Redesigning a minibinder against a Salinicoccus GNAT family acetyltransferase

The starting design is a 66-residue minibinder that sits against a GNAT family acetyltransferase from Salinicoccus, using two helices and the loop between them. All structures here, and all verdicts on whether a replacement strengthens, weakens or maintains binding, are computed rather than measured.

Target sequence: MSFEIRTAGVSDAEDISRVQVDSWRTTYKGIVSDDYLSALDYRKRQEVWESVVTQNNTFLLIDEEGSTVGFAVGGPERSEEHIGYDGELYAIYLYEAVQGTGGGRRLFDAVVADLIERGFESMIIIALEDNDACGFYEKMGGRVIAKEETDIGGDRLTELVFGWKDIKNI

Starting design: DELKKVINIVKRMFITGTNRGKLIRRLRRLFEKVSREDLEFLYYLFKRDGDFRDAAEVVEEVLRER

This is the structural model for those sequences.
Amino acid sequence: MSFEIRTAGVSDAEDISRVQVDSWRTTYKGIVSDDYLSALDYRKRQEVWESVVTQNNTFLLIDEEGSTVGFAVGGPERSEEHIGYDGELYAIYLYEAVQGTGGGRRLFDAVVADLIERGFESMIIIALEDNDACGFYEKMGGRVIAKEETDIGGDRLTELVFGWKDIKNI
Amino acid sequence: DELKKVINIVKRMFITGTNRGKLIRRLRRLFEKVSREDLEFLYYLFKRDGDFRDAAEVVEEVLRER
């Protein structure tokens, strides 16, 4: 299967929202409440993405038929709680059917290259402890630098913060 | 200009549905540095936009605590 990476425009927001909502429902099933996942709204997500793509490079994973099957985006570290880490990979999602095909690595690399181009030297990724993606982040050289509890849909869950001190050497 | 920076930070925080507690803490710290007059304007702005309801709630909380 051959994929292409390209930068999103506003017209891609509908496809990004579809990937995000569908991937949340498959990734977080059994981790986050069914009520929370059922309440996710494609149109509300689309409105968020229409704004976000004008402010950040959002990278799309495009399949051979021209369909958006994944996306990723990053930028400045948002919380200011992680001294020594200036960048962040905000989101990376793929449809379940294309996971494990190398597309995630390509999206990860695109965000890292973008962060480097923008002058960032380090980054974090925050993931739920029970998310299978944690293994991927460890294999990419991420190290757990913090562990925090959070509330999602009424459930108390644990988040891991993965850090890369030098993103030029991933 | 300062308000525009705040608004742009808020927009980036609503990209994901996870890590909201951490991002709410950041919003509170951000708004605590904003003048009362600017907070009242931000409350009006965020309250009218359903996408930023959580941000409006944090502004309201900060205003109450002053």

In the binder's first helix, Ile15 nestles among target Trp49, Val52, Val73 and Tyr90, and Arg12 also leans on that tyrosine. Binder Thr18 and Asn19, in the loop, meet target Ile152 and Ile126, respectively. The second helix presents Lys22, Arg25, Arg26 and Arg29 to an acidic patch formed by target Glu80, Glu81 and Glu148. This design is the initial running best.

1. The first variant combines Asn8Ile, Arg25Ala and Arg26Phe. Binder Asn8 grazes target Gln55, while the arginines form salt bridges with the acidic patch. The set is predicted to destabilize the complex and is dropped. No reliable binding arrangement emerges. Removing two positive charges opposite glutamates is a plausible cause, though the three effects cannot be separated.

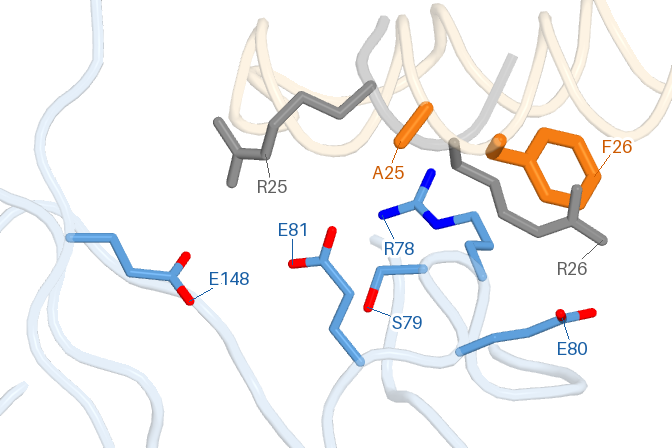
Arg25Ala and Arg26Phe near target Glu80, Glu81 and Glu148, with old side chains gray, new ones orange and target residues blue. Here and below, any dashes link polar atoms that lie close in one sampled model; a bond that most other predictions lack is treated as absent in the text.

2. Arg12Ile changes a first-helix residue that rests on target Tyr90 and makes a backbone hydrogen bond to target Arg78. This replacement is predicted to stabilize the complex, giving a new running best. Isoleucine keeps both interactions and also presses against target Val52 and Arg78. A compact hydrophobic side chain probably suits this site better than a positive charge beside a target arginine.

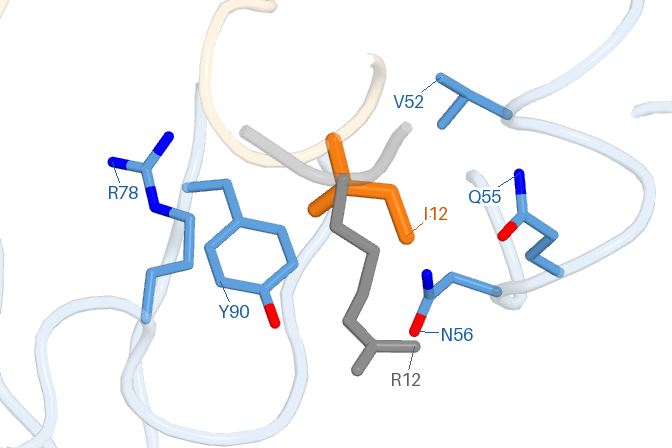
Arg12Ile among target Val52, Arg78 and Tyr90.

3. Ile12Gln revisits that site, together with Arg20Asn and Asp51Gln. Binder Arg20, in the second helix, skims target Thr150, Asp151 and Glu159; binder Asp51, in a later loop, pairs with target Arg45. The prediction is a less stable complex, so none is kept. The binder shifts, its Gln12 loses target Val52 and Tyr90, and its Gln51 makes a hydrogen bond in place of the salt bridge. Either loss could contribute.

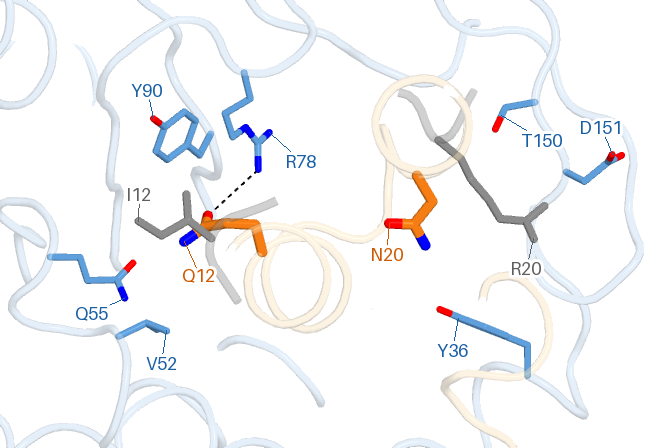
Ile12Gln and Arg20Asn with target Val52, Arg78, Tyr90 and Thr150.

4. Arg20Lys and Lys22Thr both alter the second helix. Binder Arg20 is peripheral, whereas Lys22 lies along target Ser79, Glu81 and His82 and forms a salt bridge with target Glu148. Together they are predicted to destabilize the complex and are discarded. The binder's placement becomes uncertain. Since position 20 stays positive, the shorter, uncharged threonine is the likelier cause.

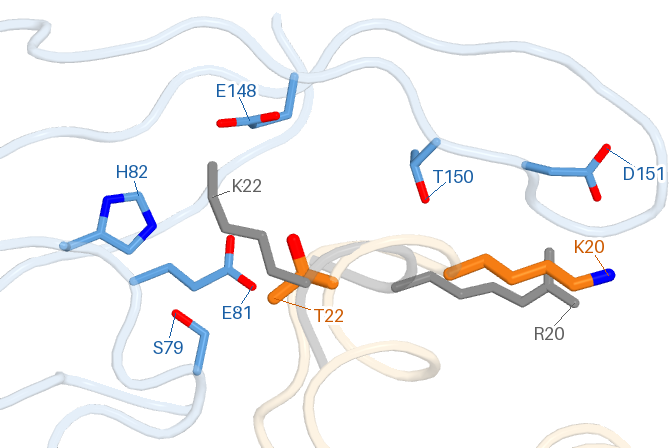
Arg20Lys and Lys22Thr, laid onto the earlier pose, near target Glu81, Glu148 and Asp151.

5. Thr18Glu puts an acid in the loop, where the threonine now rests against target Glu159. Strong destabilization is predicted, and the threonine stays. The variant has no dependable pose to inspect, but with the loop in this arrangement, the new glutamate may be repelled by the target's.

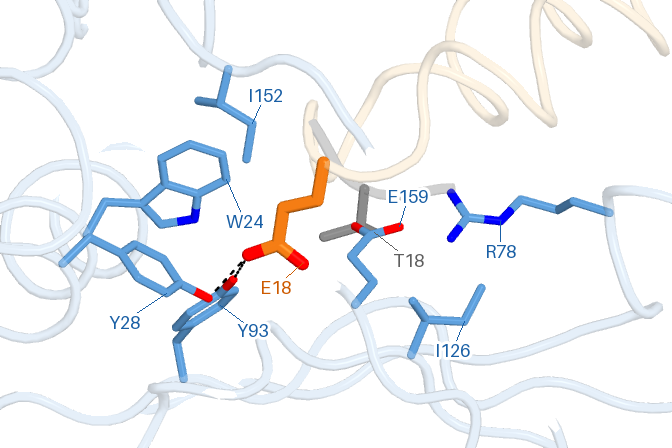
Thr18Glu near target Trp24, Arg78, Ile152 and Glu159.

6. Ile9Leu, Lys22Phe and Arg26Glu come together. Binder Ile9, in the first helix, has no lasting target contact, while Lys22 and Arg26 pair with target Glu148 and Glu80, respectively. This variant is predicted to destabilize the complex greatly and is set aside. It cannot be placed with confidence. Removing one positive charge and reversing another probably spoils the match to the acidic patch.

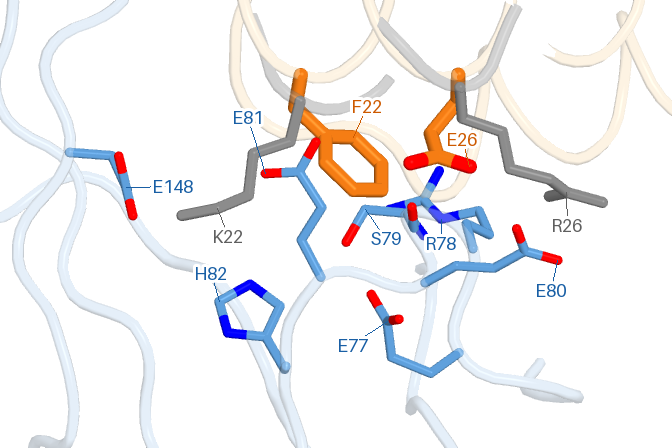
Lys22Phe and Arg26Glu, laid onto the earlier pose, facing target Glu80, Glu81 and Glu148.

7. Ile15His is paired with Arg26Tyr. Binder Ile15 touches target Trp49 and Tyr90, with backbone hydrogen bonds to target Gln20 and Arg45; binder Arg26 bridges to target Glu80. The complex is predicted to be far less stable, and neither is retained. No convincing pose results. Polar histidine may fit the hydrophobic site poorly, and tyrosine cannot supply the salt bridge.

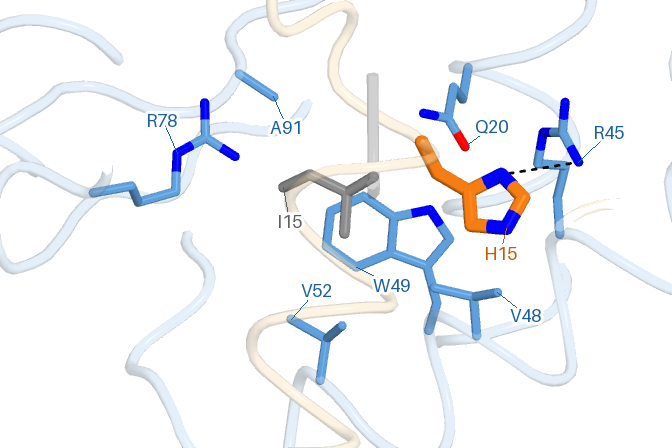
Ile15His among target Gln20, Arg45, Val48 and Trp49.

8. Asn19Asp changes a loop residue that contacts target Ile126 and, through its backbone, target Glu159. Predicted stability is about the same, so the running best stands. The binder shifts, and the aspartate hydrogen-bonds to target Thr150 and the backbone of Asp151. These gains may be offset as binder Ile12 and Met13 lose their backbone bonds to target Arg78.

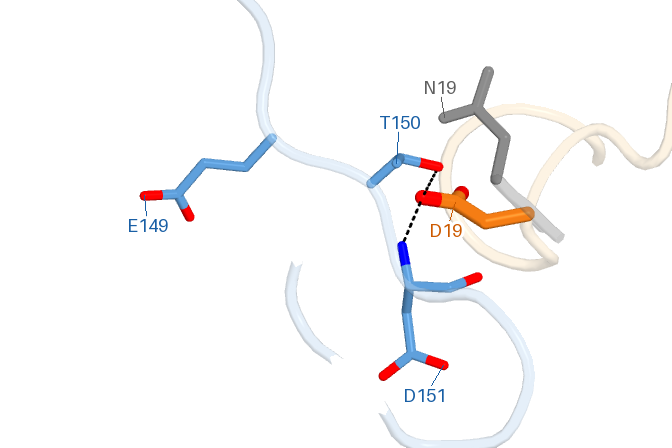
Asn19Asp beside target Thr150 and Asp151, with the old binder laid onto the new pose.

9. Ile12Leu and Arg25Leu replace the isoleucine lying against target Val52, Arg78 and Tyr90 and an arginine paired with target Glu81. They leave predicted stability essentially unchanged and are not adopted. Binder Leu12 still reaches target Arg78 and Tyr90, while binder Leu25 makes no persistent contact. Position 12 apparently accepts another aliphatic residue, and the salt bridge from position 25 seems dispensable.

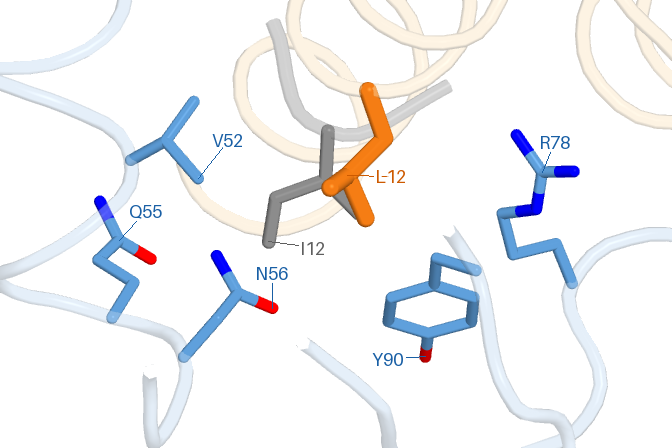
Ile12Leu beside target Val52, Arg78 and Tyr90.

10. Gly17Tyr adds a ring at the start of the loop, where glycine only brushes target Thr150 and Ile152. It is predicted to destabilize the complex, so glycine remains. The tyrosine settles on target Arg78, but the pose shifts and binder Ile12 loses its hold on that arginine. In this sequence, the new contact may cost more than it provides.

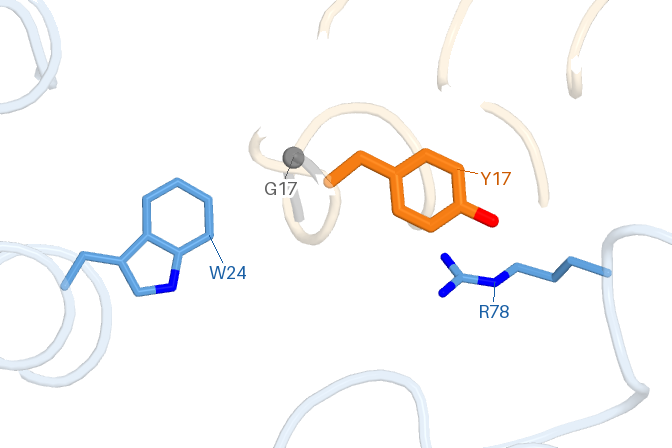
Gly17Tyr with target Trp24 and Arg78.

11. This variant carries Ile15Val, Leu27Ile and Asp51Val. Binder Ile15 sits against target Trp49 and Tyr90, binder Leu27 in the second helix has no regular partner on the target, and binder Asp51 pairs with target Arg45. The combination is predicted to stabilize the complex and becomes the running best. Val15 keeps its backbone bonds and touches target Val48 and Trp49, Val51 meets target Lys44, and Ile27 stays off the interface. A better nonpolar fit may outweigh the lost salt bridge, though no single replacement can be credited.

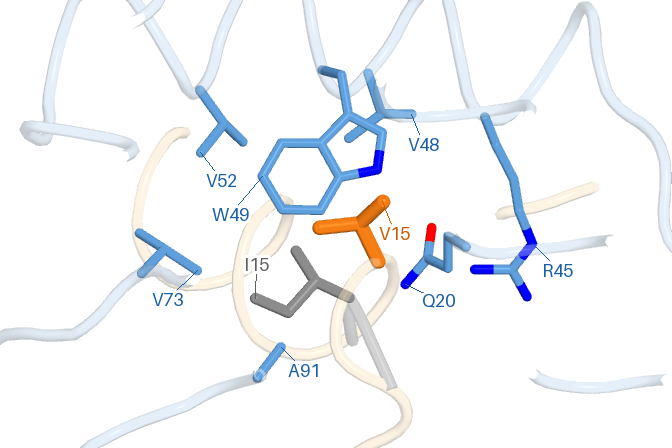
Ile15Val among target Gln20, Arg45, Val48 and Trp49.

12. Val15Leu, Thr16Glu and Arg20Thr are applied together. The valine contacts target Val48 and Trp49, the threonine ending the first helix bonds to target Arg78 and touches Tyr90, and the arginine grazes target Thr150. Destabilization is predicted, and the set is dropped. Binder Leu15 reaches target Trp49, Val52 and Tyr90, Glu16 hydrogen-bonds to target Trp24 and Tyr93, and Thr20 meets target Glu159. Sheltering a charge among aromatic rings may cost more than those bonds repay.

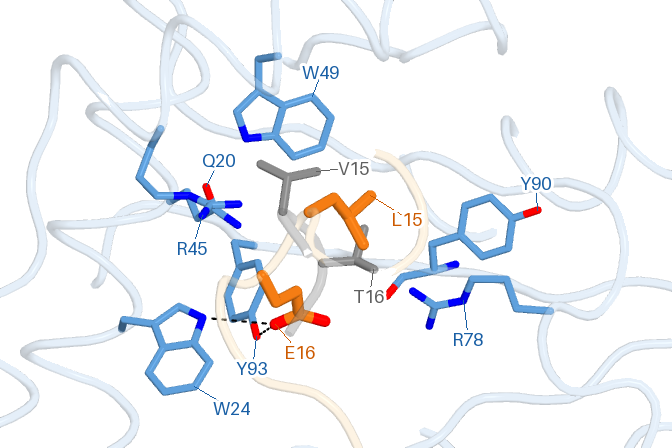
Val15Leu and Thr16Glu near target Trp24, Trp49, Tyr90 and Tyr93.

13. Asn8Phe is combined with Gly17Tyr. Binder Asn8, in the first helix, lies against target Gln55, and the glycine now skims target Trp24. The pair is predicted to stabilize the complex, and both are carried forward. In a shifted pose, Phe8 meets target Asn56 and Tyr90, while binder Tyr17 and Ile9 contact target Arg78. Because the tyrosine alone is unfavorable in variant 10, the gain may come from the phenylalanine or from the tyrosine's altered surroundings.

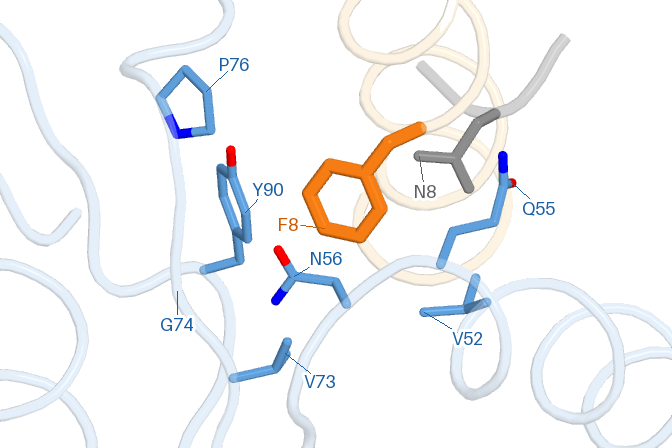
Asn8Phe near target Gln55, Asn56 and Tyr90.

14. Asp49Lys reverses a charge in the binder's later loop, at a position without sustained target contact. A more stable complex is predicted, making this the running best. The lysine only just reaches target Glu47 and Ser51, and binder Val51 gains contact with target Lys44. Attraction in place of repulsion near the target glutamate could explain the gain, even without a salt bridge.

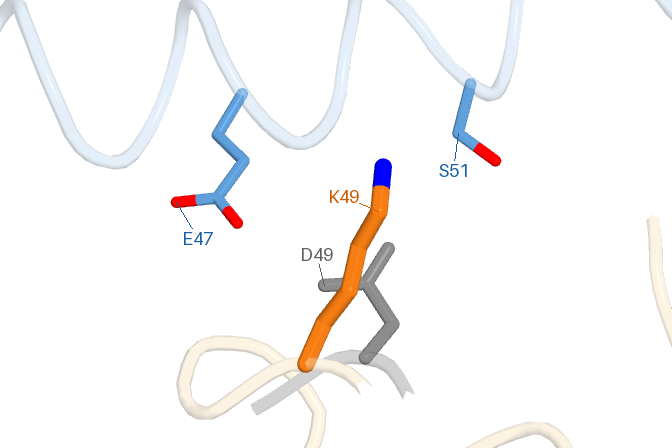
Asp49Lys near target Glu47 and Ser51.

15. Ile7Lys alters a first-helix residue in glancing contact with target Gln55. It is predicted to destabilize the complex and is not kept. Lysine makes the same faint contact, while binder Phe14 loses touch with target Val48. The local contacts do not explain the result, so the effect may be indirect.

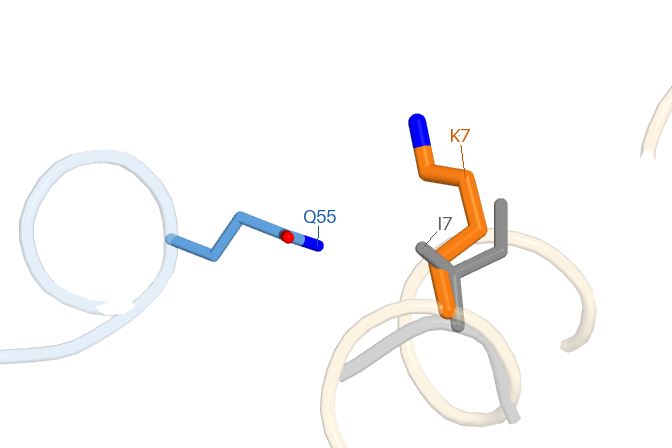
Ile7Lys beside target Gln55.

16. Met13Tyr, Arg29Val and Lys33Met span both contacting helices. The methionine rests on target Arg78, and the arginine and lysine pair with target Glu81 and Glu80, respectively. Predicted stability hardly moves, and the running best is retained. Tyrosine preserves the contact with target Arg78, but both salt bridges disappear. Either these bridges contribute little, or the tyrosine compensates.

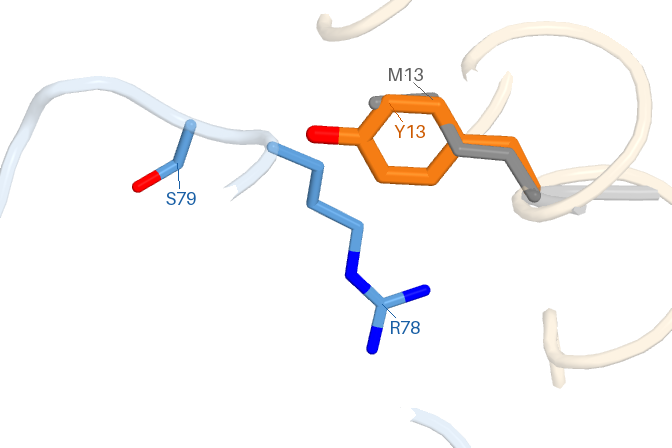
Met13Tyr beside target Arg78 and Ser79.

17. Val51Ser places a small polar side chain where valine lies against target Lys44, Glu47 and Val48. This is predicted to destabilize the complex sharply, so valine stays. Serine hydrogen-bonds to target Glu47 but gives up the packing, and binder Phe14 loses target Val48. The site appears to reward nonpolar contact, which even the carbon stems of charged target residues can offer.

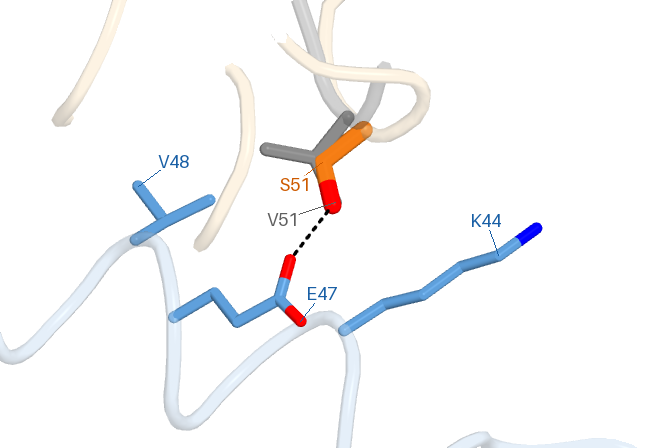
Val51Ser against target Lys44, Glu47 and Val48.

18. Lys11Ile, Thr18Glu and Arg26His are made together. Binder Lys11, in the first helix, hydrogen-bonds to target Ser51 and Gln55; the threonine now touches target Trp24 and Ile152; and the arginine pairs with target Glu81 and Glu148. The variant is predicted to stabilize the complex and takes over as the running best. Ile11 lies against target Ser51 and Val52, and His26 against target Ser79. Glu18 keeps the threonine's contacts, adding hydrogen bonds to target Tyr36 and a salt bridge to target Arg45. The loop's neighbors have changed since variant 5, which may be why glutamate is now accommodated, although its own contribution is not isolated.

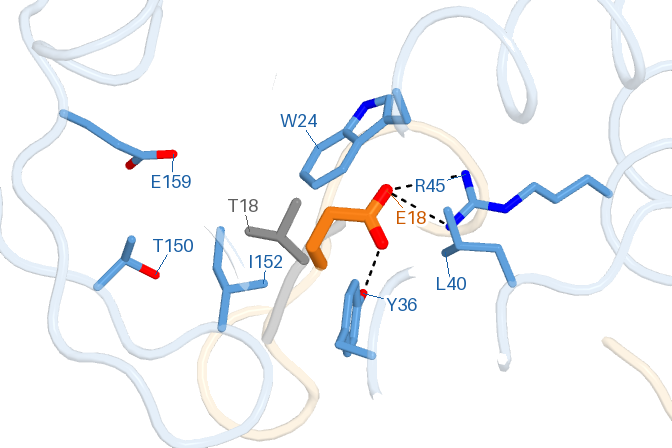
Thr18Glu among target Trp24, Tyr36, Arg45 and Ile152.

19. Ile9Leu changes the branching of a side chain resting on target Arg78. No appreciable change in stability is predicted, and isoleucine stays. Leucine makes the same contact, suggesting that either shape serves, despite some lost packing at binder Val15 and Glu18.

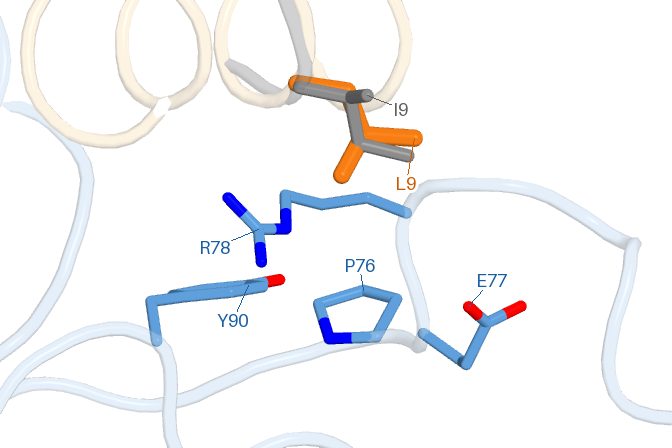
Ile9Leu near target Pro76, Arg78 and Tyr90.

The overall best is variant 18, which has a confidently modelled interface and is predicted to form a far more stable complex than the starting design. It carries Asn8Phe, Lys11Ile, Arg12Ile, Ile15Val, Gly17Tyr, Thr18Glu, Arg26His, Leu27Ile, Asp49Lys and Asp51Val.

Final design: DELKKVIFIVIIMFVTYENRGKLIRHIRRLFEKVSREDLEFLYYLFKRKGVFRDAAEVVEEVLRER

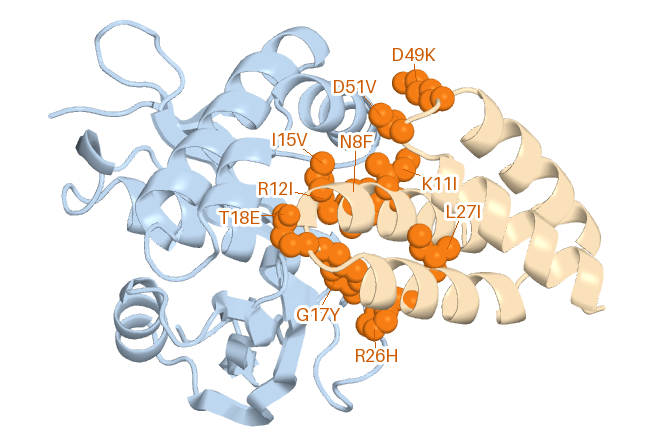
The final complex, with the target pale blue, the binder pale orange and side chains that differ from the start as orange spheres.

Against this target, the predictions favor a hydrophobic face on the binder's first helix. Phe8, Ile11, Ile12, Phe14 and Val15 together cover target Val48, Trp49, Val52 and Tyr90, with the clearest evidence supporting an aliphatic residue at position 12. In the binder's later loop, they favor nonpolar Val51 and positively charged Lys49 near target Glu47.

Polar contacts surround this core. Binder Thr16 bonds to target Arg78, and binder Glu18 to target Tyr36 and Arg45. The binder's Tyr17 and Glu18 depend on context, since each is unfavorable alone in an earlier design. The second helix retains Lys22, Arg29 and Lys33 opposite target glutamates, although some of its salt bridges appear expendable.

The predictions argue against serine at binder position 51 and lysine at position 7. With less certainty, because the replacements come in groups, they also disfavor polar residues at 12 or 15, an acid at 16, and the loss of Lys22.